Target, a DUF5655 domain-containing protein from Fusobacterium: MSTWKFDDNFGYMESREYLDQIMKEFNDLFKTDGLLLNKTSVGIRFDSFKGYDISIEAFFIKVPRLDYKIEIFRIEQPLVKEYPITVFNSIVKQNEECWDIESLKEAVERITTSRRLNDIINNLRSRVLYAY

Starting nanobody, numbered sequentially along its chain: QVQLVESGGGLVQPGRSLRLSCAASGYDIKYSQMAWYRQAPGKQRELVASIDSRGDANYADSVKGRFTISRDNGKNTVYLQMNSLKPEDTAVYYCNVSNGEYWGQGTQVTVSS

The two are predicted to dock like this:
């Protein structure tokens, strides 16, 4: 007999799987160019509007040859539930609330397919090509 | 380059209404949670109302039932309708994108007889 009634309905988070997938895709595509997409934990904050704790992760392109990195977006996600997720576009300093996997994909794709990011990536690739 | 510009403040008698506007430029508010804060002299800035990207609003207990936050994404603008104003509502009112990054300059609301 237990004080806790526990239904072991363990499942993966589709949002976490998607974010891992886009990092793998970037790394497969650009690793030979010397570019890597990494993430790092920024921390946890309490959001008084929403009444729960938010995990914050930053995603950045690293260019080891140049000793350089640039943050491209942040993900703010509740600790105790999957949504809403805020995608913060670090390049243009604009955020989007996402309420499901489809809106998360759309928000991230607006960043990853943007002309601004494509120009950044290609400029970095060129600098690596000409580095000692 | 992001600017949030509040307007609509003023001096009014108790029981009257004011409507504040927050016009954004250089930032598309369509997908963001937006908020109004206020700061009275000698006090800390406090949350008054918020509205998420779906249009769902939350209010501080002190203004619930009297204030209404709304958004017009087509005009890139957030509003605060303030009814039944009390002297305690006297403050500078600020608009904010709810991740805390962008703030307006504020608009003064004074409720006095």
């Amino acid at each position: 007999m237990s004080t806790w009634k526990f239904d072991d309905n363990f499942g993966y988070m589709e949002s976490r799987e998607y974010l891992d997938q886009i990092m793998k895709e970037f790394n497969d595509l650009f690793k030979t160019d010397g570019l890597l997409l990494n993430k790092t934990s920024v921390g946890i904050r309490f959001d008084s509007f929403k009444g729960y704790d938010i995990s914050i992760e930053a995603f950045f392109i690293k260019v080891p040859r140049l000793d350089y990195k640039i943050e491209i977006f942040r993900i703010e996600q509740p600790l105790v539930k999957e949504y809403p997720i805020t995608v913060f576009n670090s390049i243009v300093k604009q955020n989007e609330e996402c309420w499901d996997i489809e809106s998360l994909k759309e928000a991230v794709e607006r960043i990853t397919t943007s002309r601004r990011l494509n120009d950044i990536i290609n400029n970095l690739r060129s600098r690596v090509l000409y580095a000692y | 380059q992001v600017q949030l510009v509040e307007s609509g403040g003023g001096l009014v008698q108790p029981g009257r209404s004011l409507r504040l506007s927050c016009a954004a430029s250089g930032y598309d508010i369509k997908y963001s949670q937006m908020a109004w804060y206020r700061q009275a002299p000698g006090k800390q800035r406090e949350l008054v109302a918020s509205i998420d990207s779906r249009g769902d609003a939350n209010y501080a207990d002190s203004v619930k039932g009297r204030f209404t936050i709304s958004r017009d994404n087509g005009k890139n603008t957030v509003y605060l309708q303030m009814n039944s104003l009390k002297p305690e509502d006297t403050a500078v009112y600020y608009c904010n994108v709810s991740n805390g990054e962008y703030w307006g300059q504020g608009t003064q609301v004074t409720v006095s007889s």

The site centers on the target's strand from K93 to E97, flanked by V92 and W99. Nearby lie strand residues R45, D47 and F88, loop residues F49 and K50, and R110 on a helix. All structures and outcomes here come from computation, not from measurement. Each round is compared with the parent, the best design so far.

## Round 1

Problem: Binder Y31 rests on target E96 and pairs backbones with E97, while binder Q33 and R54 contact target F49 and W99, respectively. What follows from Y to K at position 31, Q to W at 33 and R to F at 54?

Solution: A large predicted loss. No reliable pose emerges, so the cause is unclear, and the starting design remains the parent.

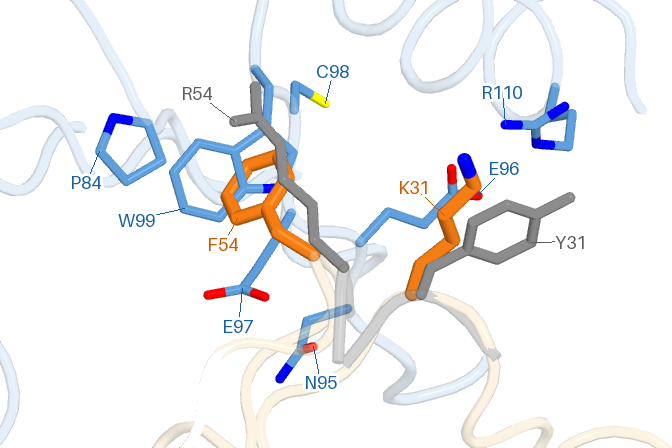
Y to K at 31 and R to F at 54, overlaid on the parent's pose near target E96, E97 and W99, with old side chains gray, new ones orange and target residues blue. Throughout, dashed lines are the polar contacts of just the one model drawn; the text counts only contacts that most of the models share.

## Round 2

Problem: In CDR1, Y27 and S32 hydrogen-bond to target N95; in CDR2, S50 meets target F49. How do Y to S at position 27, S to H at 32 and S to Y at 50 fare?

Solution: The variant is predicted to bind more weakly and is dropped. Its placement is uncertain, though disturbing both partners of target N95 may contribute.

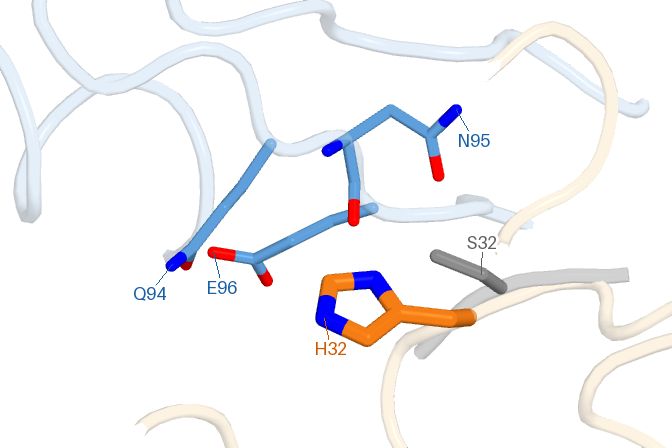
S to H at 32, near target Q94, N95 and E96.

## Round 3

Problem: Binder D52 lies against target W99, near the like-charged E97. Binder N99 grazes target F88 and N95. What about D to Y at position 52 and N to R at 99?

Solution: Predicted binding is much weaker, with no dependable pose, and the parent stays. The arginine might be repelled by target R45, but the tyrosine could equally be responsible.

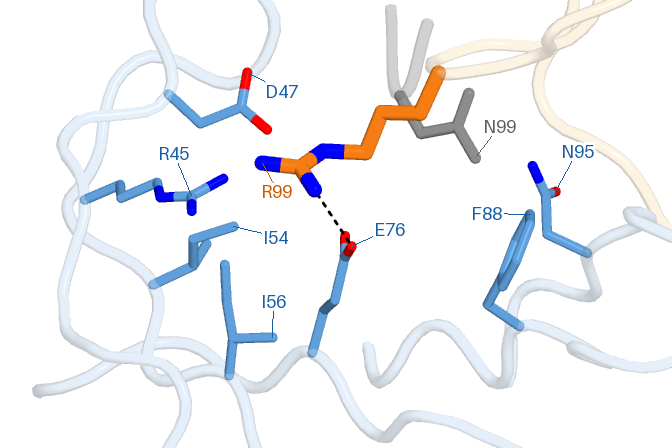
N to R at 99, near target R45, D47 and F88.

## Round 4

Problem: Binder Y31 contacts target E96, and binder A35 contacts target F49. What happens with Y to E at position 31 and A to K at 35?

Solution: This pair is predicted to be strongly deleterious and is discarded. The pose is unresolved, but an acid beside target E96 and a lysine crowding F49 are both plausible liabilities.

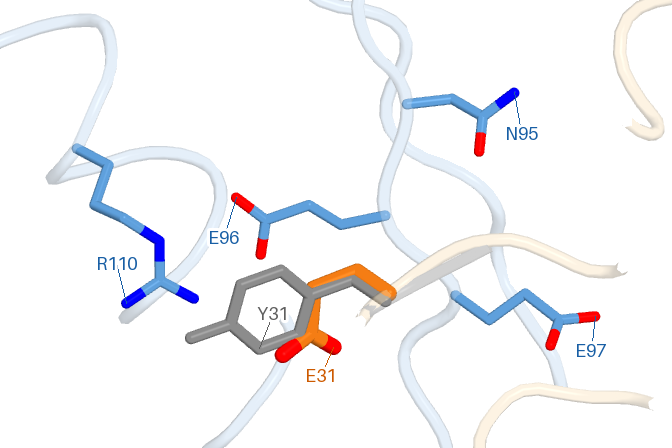
Y to E at 31, overlaid on the parent's pose near target E96, E97 and R110.

## Round 5

Problem: Binder S32 hydrogen-bonds to target N95, and binder D52 sits by target E97 and W99. Consider S to Y at position 32 and D to N at 52: better or worse?

Solution: The design is predicted to bind far worse, so the parent stands. No trustworthy pose is available; perhaps tyrosine is too large for the serine's place.

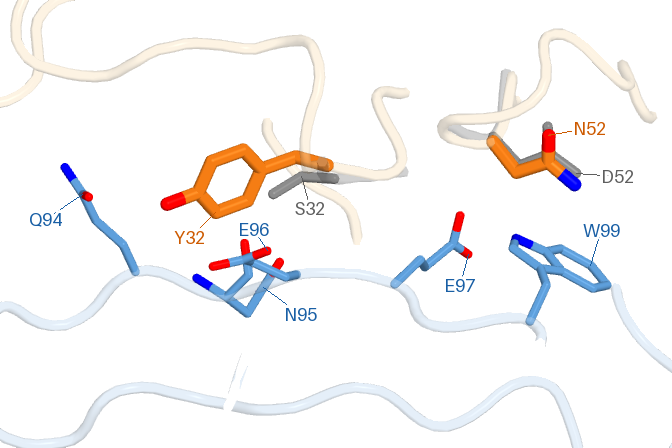
S to Y at 32 and D to N at 52, near target N95, E97 and W99.

## Round 6

Problem: In CDR3, V97 only brushes target N95, and S98 touches target F49. What comes of V to Q at position 97 and S to Y at 98?

Solution: A predicted gain, and a new parent. Binder Q97 and V2 now lie against target Q94. Binder Y98 contacts target D47 and K50, hydrogen-bonds to D47 and makes a backbone hydrogen bond to N95. The longer side chains seem to reach enough new surface to offset the hydrogen bonds to target N95 that binder Y27 and S32 give up, although S32 keeps its bond to the backbone.

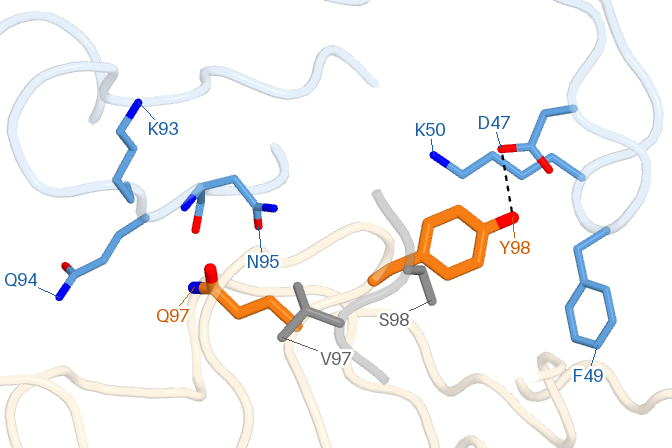
V to Q at 97 and S to Y at 98, with target D47, K50, Q94 and N95.

## Round 7

Problem: In CDR2, R54 lies on target W99, and Y59 skims target F49. Where do R to F at position 54 and Y to P at 59 lead?

Solution: They lead to a large predicted loss and are not kept. With no credible pose, contacts offer no explanation, though proline may distort the binder's strand.

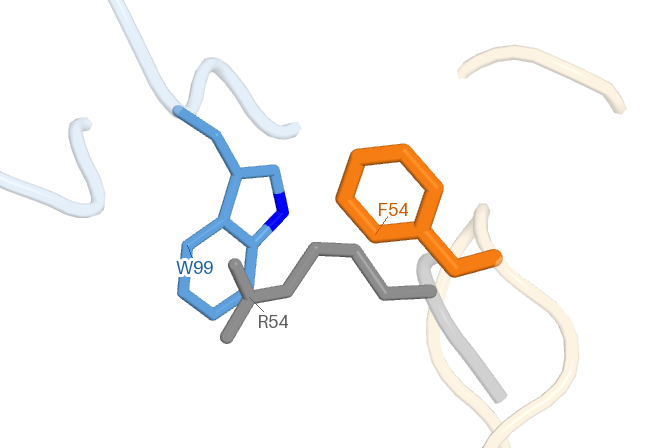
R to F at 54, beside target W99.

## Round 8

Problem: Binder Y31 now touches target E96 and R110, binder Q33 hydrogen-bonds to target K50, and binder N99 grazes target R45. What is the effect of Y to R at position 31, Q to E at 33 and N to Y at 99?

Solution: The variant is predicted to bind more tightly and becomes the parent. Binder E33 forms a salt bridge with target K50, binder Y99 settles against target R45, and binder R31 keeps the tyrosine's contacts. The new ion pair and aromatic contact probably outweigh the like charges now facing each other: binder R31 with target R110, and binder E33 with target E97.

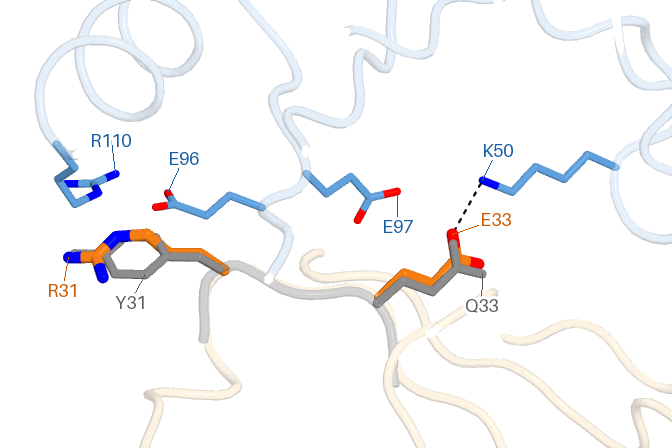
Y to R at 31 and Q to E at 33, with target K50, E96, E97 and R110.

## Round 9

Problem: Binder S53 hydrogen-bonds to target E97 and W99, and binder Y102 rests on target K93. How do S to F at position 53 and Y to F at 102 compare?

Solution: Predicted binding falls sharply, and the parent is retained. Binder F102 still touches target K93, but binder F53 trades its side-chain hydrogen bonds for packing, a likely source of the loss. Binder D52 and A60 also lose contact with target W99 and F49, respectively.

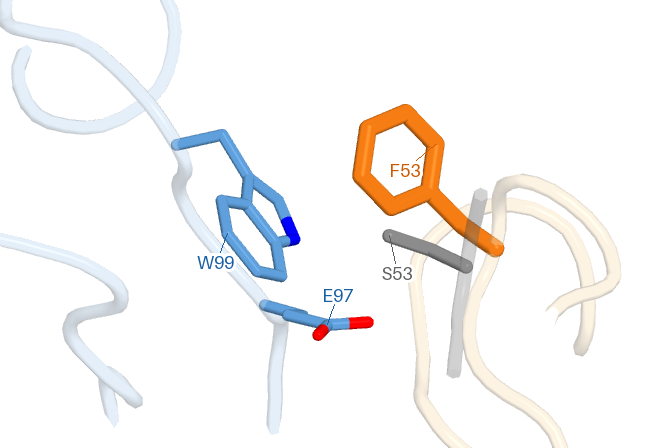
S to F at 53, with target E97 and W99.

## Round 10

Problem: Binder R31 spans target E96 and R110, while binder Y59 has little contact with target F49. What do R to I at position 31 and Y to H at 59 bring?

Solution: The variant is predicted to bind worse and is set aside. Binder H59 remains peripheral, and binder Y98 loses a contact with target F49. Binder I31 holds target E96 and E97 but misses R110, suggesting that reach matters here.

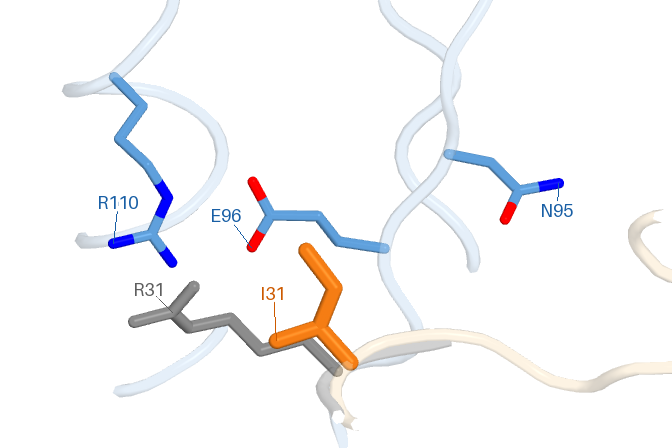
R to I at 31, with target N95, E96 and R110.

## Round 11

Problem: Binder Y27 contacts target Q94, binder R31 contacts target E96 and R110, and binder Y102 contacts target K93. What about Y to F at position 27, R to Y at 31 and Y to F at 102?

Solution: The set is predicted to be neutral, leaving the parent in place. Binder F27 loosens from target Q94, and binder F102 has no stable contact. Binder Y31 reaches both of the arginine's partners, so length may count for more than charge, although opposing effects could be cancelling.

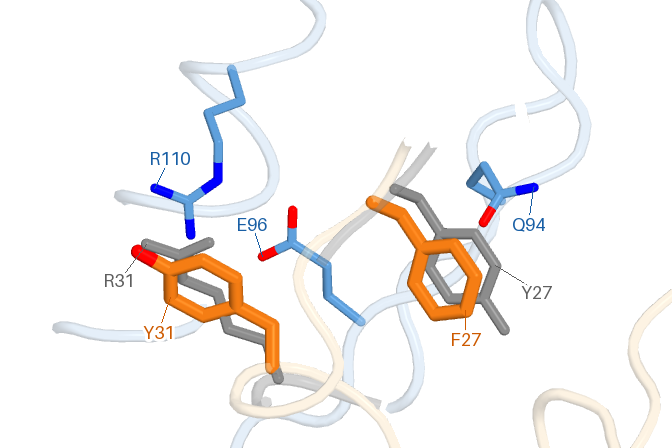
R to Y at 31 and Y to F at 27, with target Q94, E96 and R110.

## Round 12

Problem: Binder E33 pairs with target K50, and binder R54 leans on target W99. What results from E to N at position 33 and R to I at 54?

Solution: A predicted loss, so neither is carried forward. Binder I54 still contacts target W99, but the shorter, uncharged binder N33 hardly reaches target K50. The missing salt bridge is a likely cost.

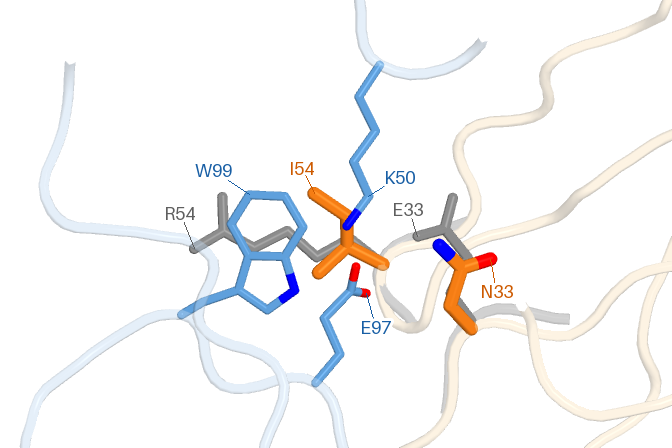
E to N at 33 and R to I at 54, with target K50, E97 and W99.

## Round 13

Problem: Binder S32 and Q97 both hydrogen-bond to the backbone of target N95. How does the design take S to R at position 32 and Q to L at 97?

Solution: It is predicted to bind much more weakly, and the parent stays. Binder R32 keeps its bond, but leucine's side chain cannot hydrogen-bond and scarcely touches target N95. Binder Y98 loses its backbone bond to N95 too, so CDR3's hold on the strand appears to loosen.

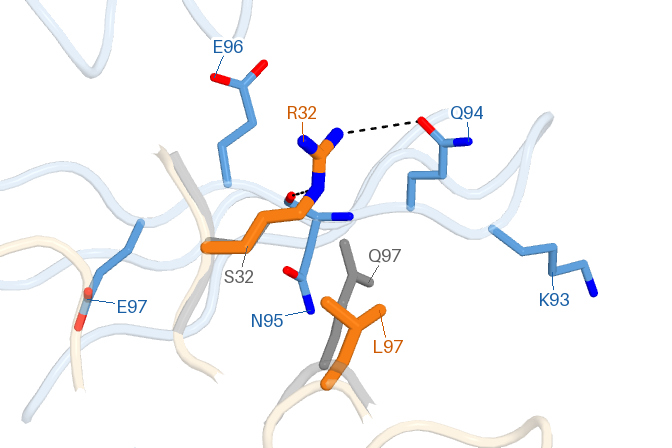
S to R at 32 and Q to L at 97, along target K93 to E97.

## Round 14

Problem: Binder R54 touches target W99, and binder Q97 fits against target Q94 and N95. What follows R to W at position 54 and Q to H at 97?

Solution: Predicted binding is far weaker, and both replacements are dropped. The pose is uncertain; rigid rings may fit poorly where flexible side chains sit in the parent.

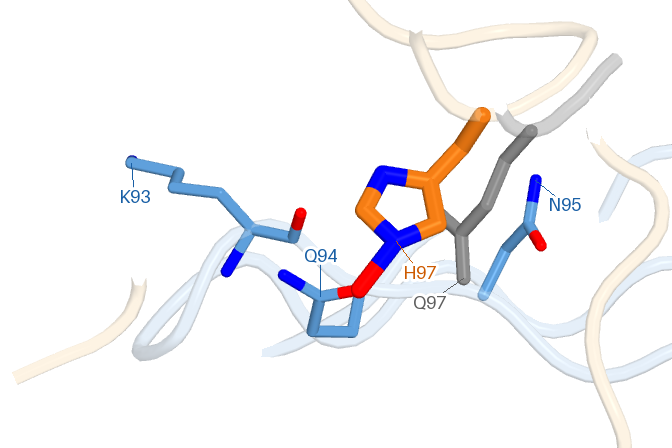
Q to H at 97, near target K93, Q94 and N95.

## Round 15

Problem: Binder Y27, S32 and Y102 engage target Q94, N95 and K93, respectively. What happens with Y to H at position 27, S to D at 32 and Y to I at 102?

Solution: A large predicted loss leaves the parent unchanged. Binder H27 gains a hydrogen bond to target Q94, and binder I102 still contacts target K93. Binder D32 is the likeliest culprit, losing the bond to target N95 and placing an acid near E96.

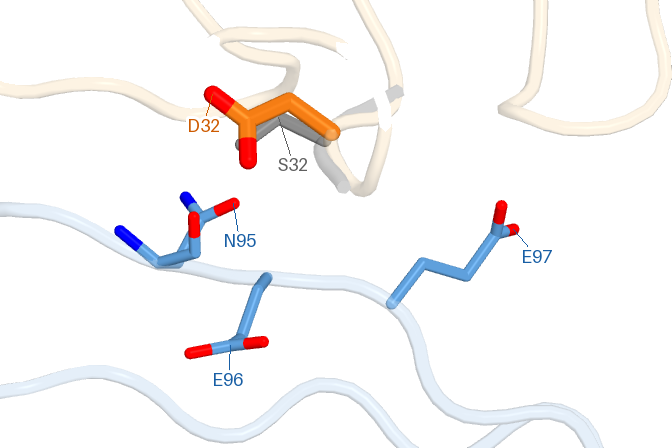
S to D at 32, with target N95, E96 and E97.

## Round 16

Problem: Binder D52 touches target W99 near the acidic E97, and binder Y102 lies on target K93. What comes of D to N at position 52 and Y to N at 102?

Solution: The pair is predicted to be beneficial and is kept. Binder N52 retains the contact with target W99 without the repulsion, and binder E33 now packs against target E97. Binder N102 and Q97 both hydrogen-bond to target K93's backbone. Charge relief and new bonds plausibly outweigh a lost contact between binder Y98 and target F49. N52 also appears in round 5, which hints that Y32 is the trouble there.

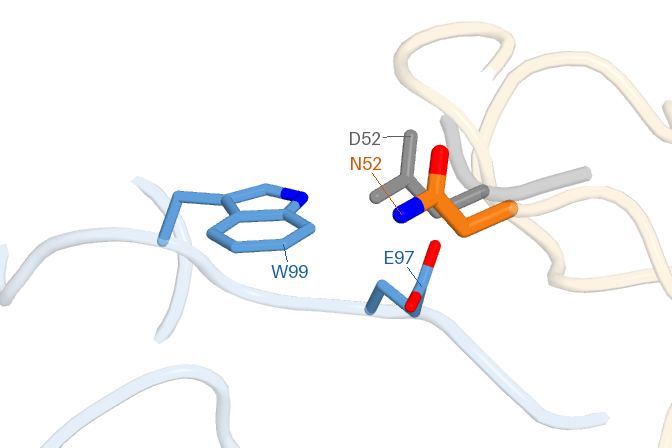
D to N at 52, with target E97 and W99.

## What the target wants

The best design combines rounds 6, 8 and 16 and is predicted to bind far better than the start: QVQLVESGGGLVQPGRSLRLSCAASGYDIKRSEMAWYRQAPGKQRELVASINSRGDANYADSVKGRFTISRDNGKNTVYLQMNSLKPEDTAVYYCNQYYGENWGQGTQVTVSS

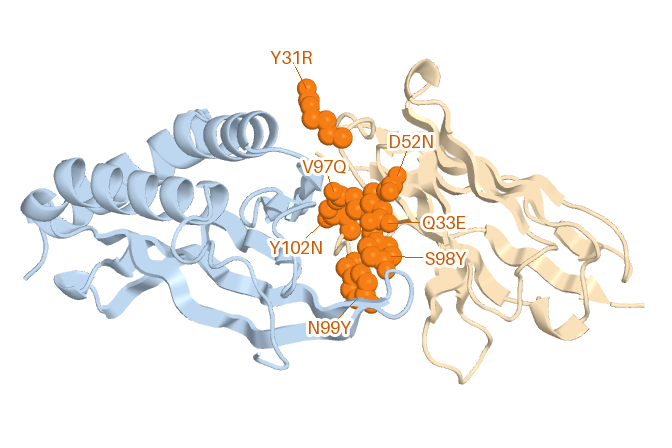
The final complex, with the target pale blue, the binder pale orange and changed side chains as orange spheres.

No replacement is tested alone, so individual roles are inferred. The predictions favor hydrogen bonds along the target's K93 to E97 strand, from serines at binder positions 32 and 53, amides at 97 and 102, and the backbone at 31 and 98. They also favor a long side chain at 31, glutamate at 33 for target K50, neutral asparagine at 52, and tyrosines at 98 and 99 for target D47 and R45.

Around this core, binder L47, S50, N58 and A60 cover target F49, binder V2 and Y27 meet target Q94, and binder E101 pairs with target K93. The predictions argue against bulk or charge at binder position 32, a ring at 53, leucine or histidine at 97, and hydrophobic substitutes for R54 beside target W99.